Mutating a minibinder against an Asp23/Gls24 family protein

The target is an Asp23/Gls24 family envelope stress response protein from Eubacteriales.

Target sequence: MGGSKMSATIQNEMGKIVYSDDYIATIVGCAATECYGVVGMAVAKASDGLWNAIKKENLKKGVRISVDESHRLKIDLNVVVEYGISIYAAASSIIETIRYKVESATGLSVKEVNIIVSGIRVQD

Starting binder sequence: SIRIKKFKIPLPGGDILIVVLEKKEGQSDEEFDKIANELLKRLEEEAKSLGLNEKIKVEEEKQ

Predicted starting complex, target first:
């Protein structure tokens, strides 16, 4: 049985809110690009091994959203970071920022944020 | 040929960091291996300085 795609849903005394993956992914993409050391969002090109920068209006394309049975989010994102920064520190900062912004905007719980560093930009 | 190395690093709290290194066109296998080893050492040193004991899982894909 393939897993069915669950929608991110908040149910409370006021009613039911359903959030699209695109909406959540846009929040994630925008938040990630604001983080220190992040050059941009990326989608790797398999054929030539080079990452492609994603324009601001399409930042969600570097993000994947999954929802579990408890309506908790799993967020996977692809980023390019500056060479020479601490990759662990950048990842931790991105994770904290994304969890905060998504939970604040939606009220949903973020279970897991996976950072895929698909490119490292060399400066100088 | 296409070579991709992935360095999978579990983080405290259940989050996961994956660093992807792709061999560039025109790059020799020796140069790629050297860069990959330097990256692994950098990641291991940083993890140690942060008190992280999780092993970095290295996966490689070839053509």
């Amino acid at each position: 049985m393939g897993g069915s795609k669950m929608s991110a849903t908040i149910q409370n005394e006021m009613g039911k809110i359903v959030y699209s993956d695109d909406y959540i992914a846009t929040i994630v993409g925008c938040a990630a690009t604001e983080c220190y050391g992040v050059v941009g969002m990326a989608v790797a090109k398999a054929s030539d091994g080079l990452w492609n920068a994603i324009k601001k209006e399409n930042l969600k394309k570097g993000v994947r959203i999954s929802v579990d049975e408890s309506h908790r989010l799993k967020i996977d994102l692809n980023v390019v970071v500056e060479y020479g920064i601490s990759i662990y520190a950048a990842a931790s900062s991105i994770i904290e920022t994304i969890r905060y912004k998504v939970e604040s905007a939606t009220g949903l719980s973020v279970k897991e944020v996976n950072i895929i560093v698909s490119g490292i930009r060399v400066q100088d | 040929s296409i070579r991709i190395k992935k360095f999978k690093i579990p983080l405290p709290g259940g989050d996961i960091l994956i660093v992807v290194l792709e061999k560039k066109e025109g790059q020799s296998d020796e140069e790629f291996d050297k860069i990959a080893n330097e990256l692994l050492k950098r990641l291991e040193e940083e993890a140690k300085s942060l008190g992280l004991n999780e092993k970095i899982k290295v996966e490689e894909e070839k053509q």

All structures and binding outcomes here are computed predictions, untested by experiment.

1. What does Leu17Phe+Leu50Pro do to the starting design, our first incumbent? Leu17, on the binder's second strand, rests against target Ile87, Ala91 and Ile115, while Leu50, on its helix, touches target Tyr88. Result: Predicted affinity falls. The complex cannot be modelled reliably, so the new contacts are unknown. Phenylalanine may be too bulky for the site, proline may disrupt the helix, or both.

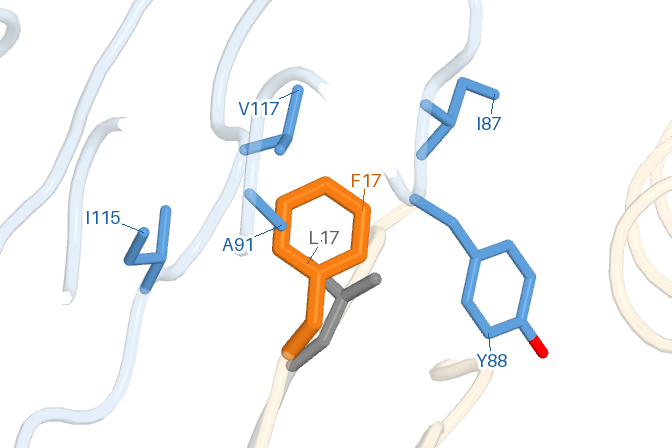
Binder Leu17Phe, with the old side chain in gray, the new one in orange, and target Ile87, Tyr88, Ala91, Ile115 and Val117 in blue. In every panel, a dashed line is a polar contact in that particular model; the discussion ignores those that don't recur across predictions.

2. How does Leu17His+Leu43Met fare? Binder Leu17 sits in that same hydrophobic patch, and Leu43, on the helix, contacts target Ile87 and Tyr88, with a backbone hydrogen bond to the latter. Result: This design is predicted to bind far worse, and no dependable binding arrangement emerges. Burying polar histidine among nonpolar groups is a plausible cost, though methionine may contribute.

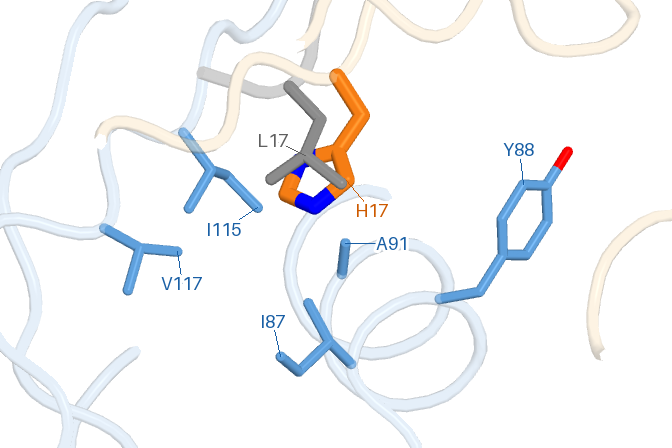
Binder Leu17His among target Ile87, Tyr88, Ala91, Ile115 and Val117.

3. What happens with Glu46Ile? From the binder's helix, Glu46 lies against target Ser86 and Tyr88 and hydrogen-bonds to Ser86 and the Ile87 backbone. Result: The mutation is expected to reduce affinity. Isoleucine keeps only the Tyr88 contact. Binder Leu17 now reaches that tyrosine too, but Val19 loses target Val117, and Arg42 loses its bond to the target's Ile85 backbone. This target loop probably needs a hydrogen-bond acceptor, which isoleucine's side chain lacks.

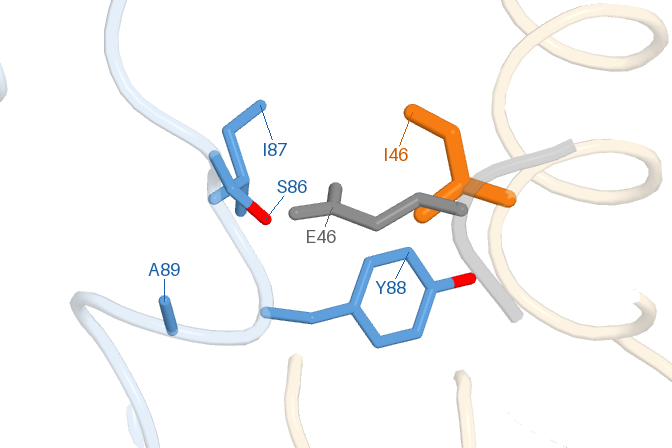
Binder Glu46Ile beside target Ser86, Ile87, Tyr88 and Ala89.

4. What is the effect of Leu17Ser+Leu50Lys? Binder Leu17 covers target Ile87, Ala91 and Ile115, and binder Leu50 meets target Tyr88. Result: Predicted affinity falls sharply, and the binder cannot be placed with confidence. Serine is probably too small and polar for the patch. Every replacement of Leu17 so far comes with a second mutation, however, so its importance is an inference.

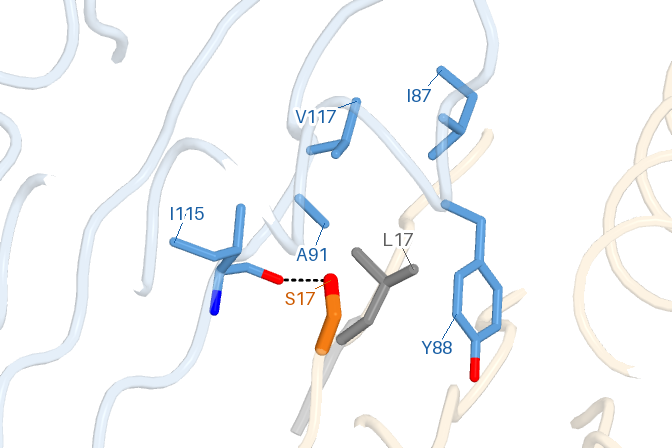
Binder Leu17Ser facing target Ile87, Tyr88, Ala91, Ile115 and Val117.

5. How does Ile16Glu+Ala47Ile compare? Ile16, on the binder's second strand, touches target Asn114 and hydrogen-bonds through its backbone to Asn114 and Ile115. Ala47, on the helix, contacts target Tyr88. Result: The pair is expected to enhance affinity, and this design becomes the incumbent. Glu16 gives up the packing but keeps the backbone bonds, Ile47 still meets Tyr88, and binder Arg42 gains contact with target Ile87. Isoleucine may fill space better, or glutamate may suit its polar surroundings; their effects cannot be separated.

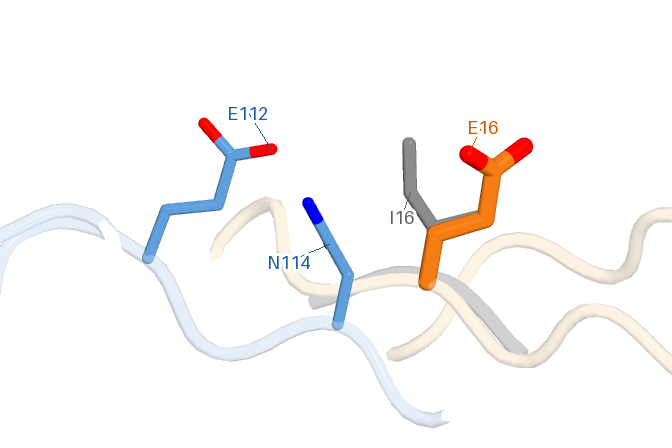
Binder Ile16Glu near target Glu112 and Asn114.

6. What follows from Arg42Glu+Ile47Val, both on the binder's helix? Arg42 hydrogen-bonds to the backbone of target Ile85 and leans on Ile87, while Ile47 touches target Tyr88. Result: The combination is predicted to be severely damaging. Val47 still reaches Tyr88, but Glu42 makes no lasting contact, and binder Leu43 loses Ile87. Losing arginine is the likelier cause, since a carboxylate cannot donate a hydrogen bond to a backbone carbonyl, although the smaller valine may also matter.

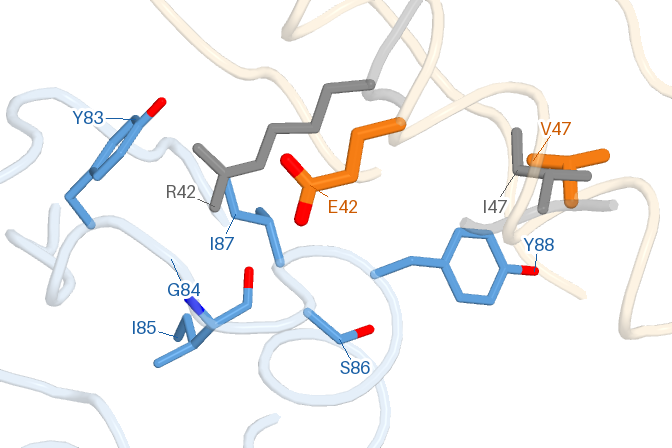
Binder Arg42Glu+Ile47Val alongside the target segment from Tyr83 to Tyr88.

7. What about Val20Phe+Leu52Val? Val20, on the binder's second strand, pairs backbone to backbone with target Val117, and Leu52, in a loop, rests on target Tyr88. Result: The design is predicted to bind worse. Both interactions survive, so the contacts do not explain the decline. The larger ring at position 20 earns no additional packing against the target.

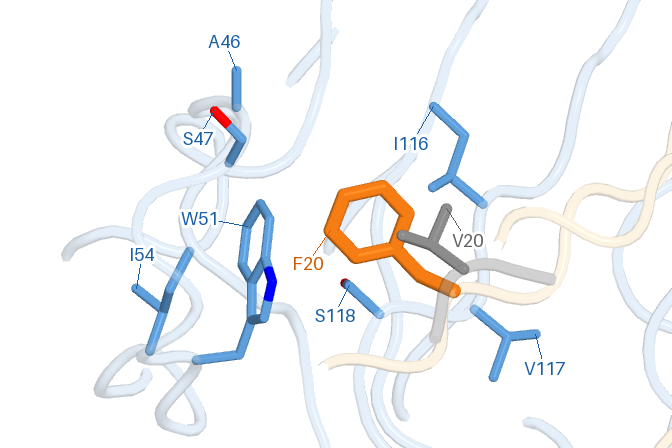
Binder Val20Phe with nearby target residues, including Ser47, Trp51, Ile116, Val117 and Ser118.

8. What does Leu11Met+Lys62Glu change? Leu11, on the binder's first strand, touches target Tyr88, whereas Lys62, on the third, has no regular partner on the target. Result: Predicted affinity rises, and both mutations pass into the new incumbent. Met11 extends along the target helix to Tyr88, Ala91, Ser92 and Ile95, and binder Leu17 also picks up Tyr88. Methionine's long, flexible side chain is the likely reason. Glu62 stays off the interface, though a charge effect cannot be excluded.

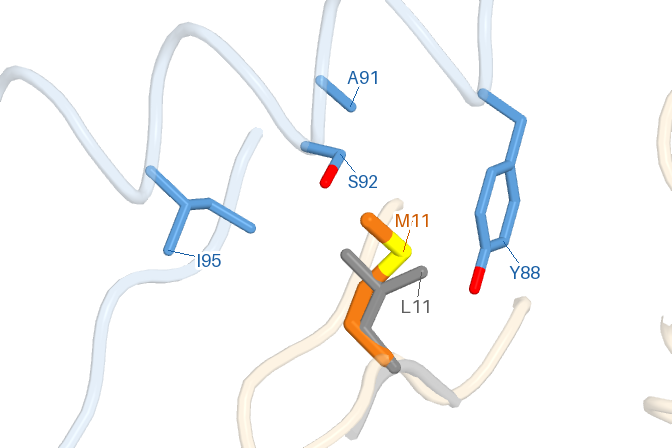
Binder Leu11Met with target Tyr88, Ala91, Ser92 and Ile95.

9. How does the binder respond to Pro12Ile+Gly13Ala? Pro12 ends its first strand and grazes target Tyr88, and Gly13, in the following loop, brushes target Lys111. Result: Predicted affinity is about unchanged, so the incumbent stays. Ile12 finds no stable contact and Ala13 remains marginal, suggesting that added nonpolar bulk has little to engage here.

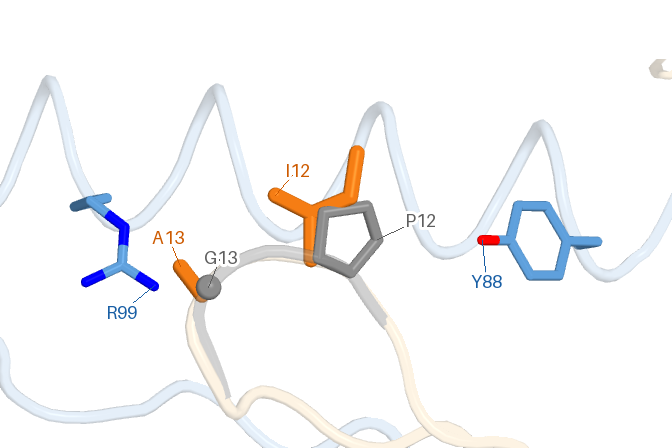
Binder Pro12Ile+Gly13Ala shown with target Tyr88 and Arg99.

10. What comes of the charge reversal Glu54Arg? Glu54 lies in a binder loop and only skims target Tyr88. Result: The mutation is predicted to be tolerated, with no clear gain, and is not kept. Arg54 does form a hydrogen bond to Tyr88. At the rim of the interface, such a bond may be worth little more than the bonds to water it replaces.

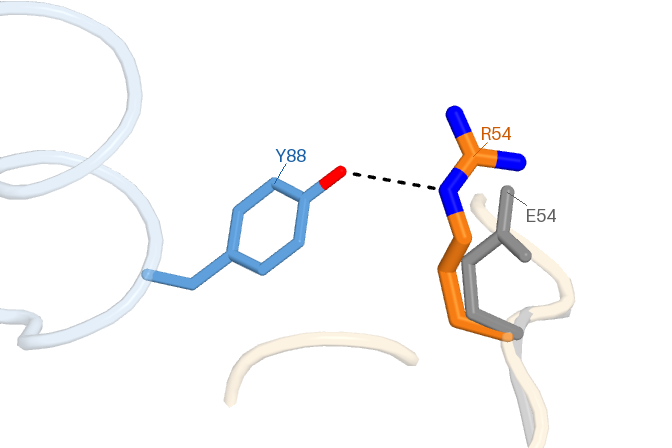
Binder Glu54Arg next to target Tyr88.

11. How does Leu43Phe fare? In the incumbent, this leucine on the binder's helix sits against target Ile87. Result: The mutation is expected to reduce affinity greatly. Phe43 still touches Ile87, but binder Arg42 loses its packing there and binder Glu46 loses its bond to the Ile87 backbone. Target Tyr88 gains contact with binder Glu46 and loses Leu17. The rigid ring probably crowds its neighbours out of position.

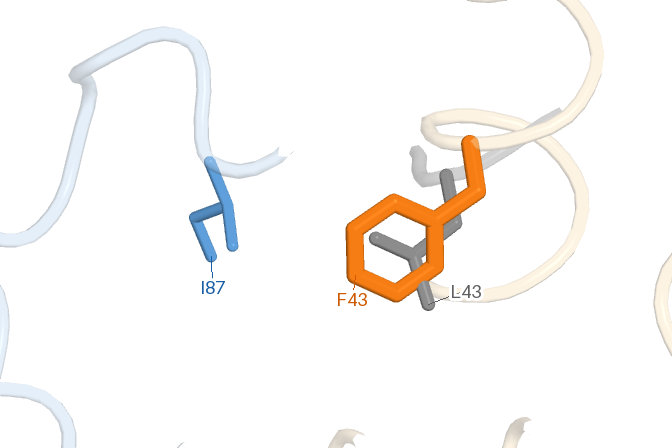
Binder Leu43Phe beside target Ile87.

12. What is the effect of Glu16Leu+Glu59Lys? Binder Glu16 bonds through its backbone to target Asn114 and Ile115, and Glu59, on the third strand, makes no consistent contact. Result: The design is predicted to bind about as well as the incumbent, which stands. Leu16 keeps the bonds and adds packing against Asn114. Binder Glu46 gains contacts with target Tyr88 and Ala89, while binder Asp15 and Arg42 lose packing against target Val113 and Ile87, respectively. Position 16 seems to work mainly through its backbone.

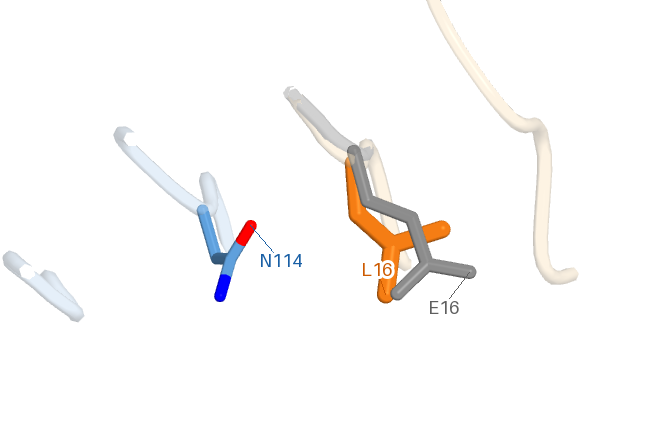
Binder Glu16Leu opposite target Asn114.

13. What happens with Met11Ala+Glu54Gly? Binder Met11 spans target Tyr88, Ala91, Ser92 and Ile95, while loop residue Glu54 has only a glancing contact with Tyr88. Result: Predicted affinity falls steeply, with no trustworthy model of the complex. Alanine is probably too short to cover the target helix, although glycine could also loosen the binder's loop.

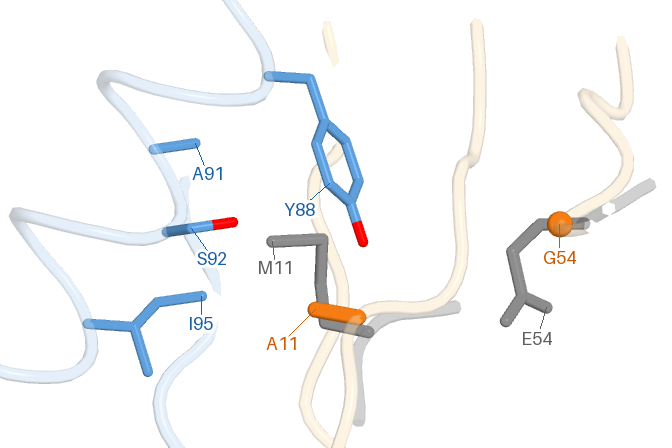
Binder Met11Ala+Glu54Gly with target Tyr88, Ala91, Ser92 and Ile95.

14. What does Ile35Glu do? Ile35 lies on the binder's helix and has no persistent contact with the target. Result: The mutation is predicted to be advantageous and joins the incumbent. Glu35 does not engage the target either, so the contacts offer no explanation. Glutamate might favor the helix or alter long-range electrostatics, but both ideas are conjecture.

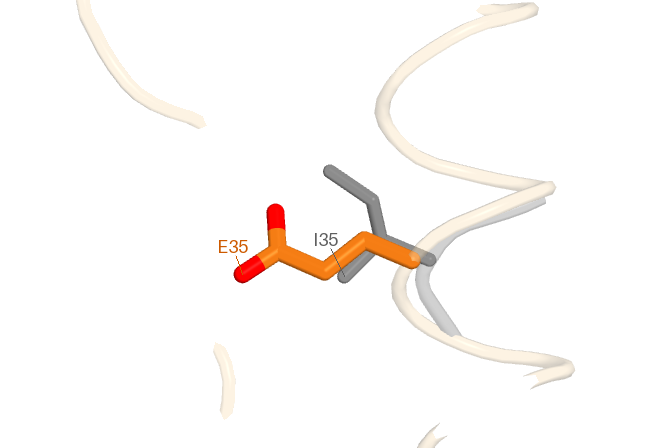
Binder Ile35Glu, with no target residue near enough to draw.

15. How does Gly13Val+Leu43Ile compare? In the binder, loop residue Gly13 lightly brushes target Lys111, and helix residue Leu43 meets target Ile87. Result: This design is predicted to bind worse. Val13 remains at the fringe, and Ile43 loses its hold on Ile87. As with phenylalanine, a different shape at position 43 may spoil the fit, though valine could also strain the loop.

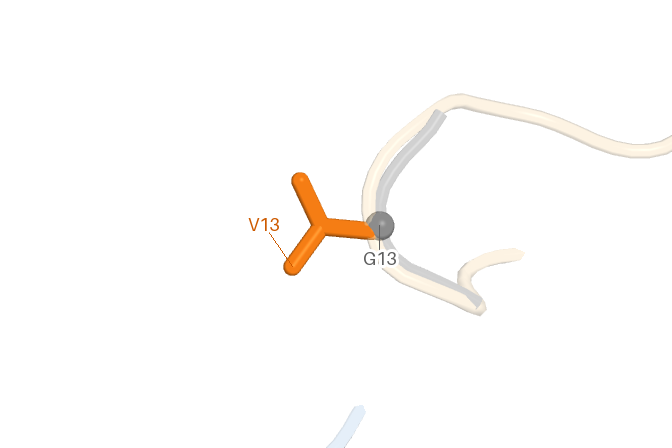
Binder Gly13Val, with no target residue within drawing range.

16. What about Leu52Ala? This leucine in a binder loop lies against target Tyr88. Result: Predicted affinity holds roughly level, and the incumbent is retained. Ala52 still touches Tyr88, while binder Ile47 and Leu50 gain contacts with target Tyr88 and Ala89, respectively, perhaps compensating. Since a smaller residue is accepted here, Val20Phe becomes the likelier cause of the decline in design 7, although valine and alanine need not behave alike.

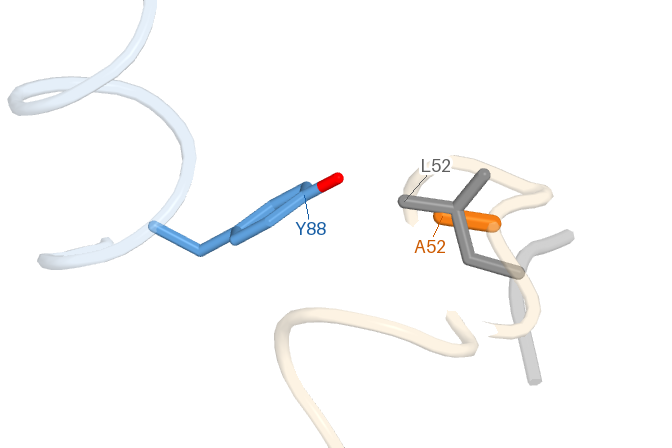
Binder Leu52Ala near target Tyr88.

17. What follows from Asp15Asn? Asp15, on the binder's second strand, forms a salt bridge with target Arg99, touches Ile95 and Val113, and hydrogen-bonds to the Val113 backbone. Result: The mutation is predicted to be tolerated, but does not displace the incumbent. Asn15 trades the salt bridge for a hydrogen bond to Arg99 and keeps the other contacts. Shape and hydrogen bonding appear to matter more here than charge.

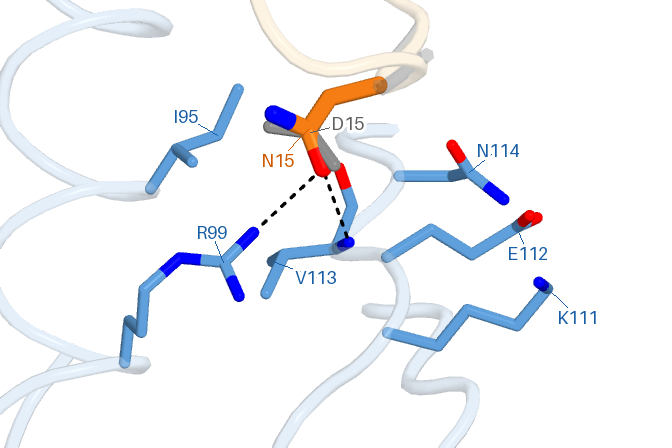
Binder Asp15Asn among target Ile95, Arg99, Lys111, Glu112, Val113 and Asn114.

18. What does shortening two acidic side chains, Glu22Asp+Glu45Asp, do? Glu22, on the binder's second strand, skims target Gly49 and Leu50, and Glu45, on the helix, has no settled contact. Result: Predicted affinity scarcely moves, and neither mutation is kept. Asp22 now lies against target Lys45, while binder Asp45 stays unengaged. The new contact is probably too peripheral to matter.

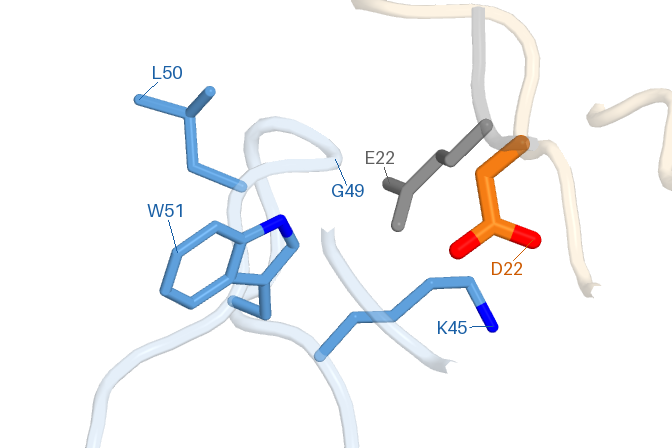
Binder Glu22Asp with target Lys45, Gly49, Leu50 and Trp51.

19. How does Leu40Lys+Glu54Val fare? In the incumbent, neither helix residue Leu40 nor loop residue Glu54 keeps contact with the target. Result: The pair is predicted to be neutral, leaving the incumbent in place. The new side chains also stay clear of the target, which likely accounts for the lack of change.

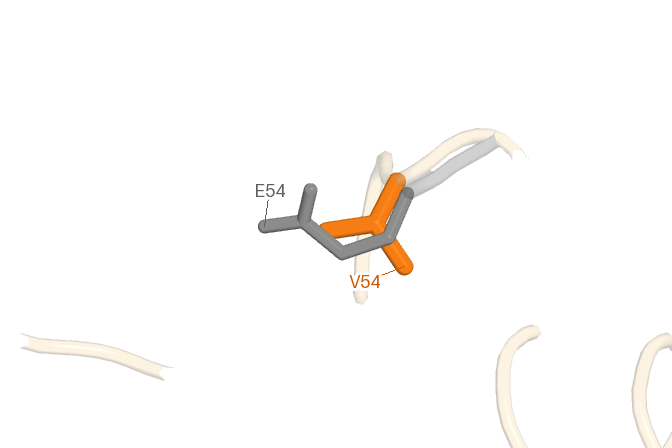
Binder Glu54Val, with no target residue close enough to appear.

The best design overall is design 14, which carries Leu11Met+Ile16Glu+Ile35Glu+Ala47Ile+Lys62Glu and is predicted to bind far better than the starting binder.

Final binder sequence: SIRIKKFKIPMPGGDELIVVLEKKEGQSDEEFDKEANELLKRLEEEIKSLGLNEKIKVEEEEQ

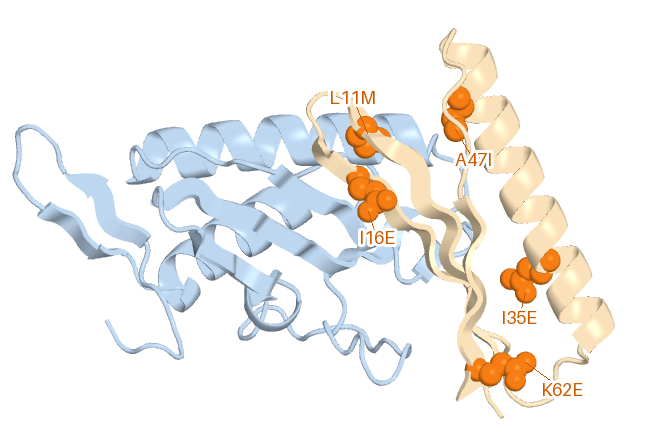
The final complex, with the target in pale blue, the binder in pale orange and the side chains that differ from the start as orange spheres.

What does this target want from a binder? The predictions favor a strand that pairs with target Ile115 and Val117 through the backbones of binder positions 16, 18 and 20, with well-fitted hydrophobic side chains alongside. Binder Leu17 covers target Ile87, Tyr88, Ala91 and Ile115, and a long, flexible Met11 follows the target helix as far as Ile95. Binder Ile9, Leu50 and Leu52 gather around target Tyr88, although alanine suffices at 52. Leucine is the preferred shape, among those tried, at binder position 43 against target Ile87.

The predictions also favor polar side chains that satisfy the target's backbone: a donor, binder Arg42, for target Tyr83 and Ile85, and an acceptor, binder Glu46, for target Ile87 and Tyr88 as well as the Ser86 side chain. Either aspartate or asparagine serves at binder position 15, facing target Arg99. Glutamate is favored over isoleucine at binder position 35 for no evident reason, while extra contacts at the rim bring little.

The clearest things to avoid in the binder, on these predictions, are phenylalanine at 43 and isoleucine at 46. Paired mutations also argue, less directly, against polar or aromatic residues at 17, a short side chain at 11, an acid at 42 and a bulky ring at 20.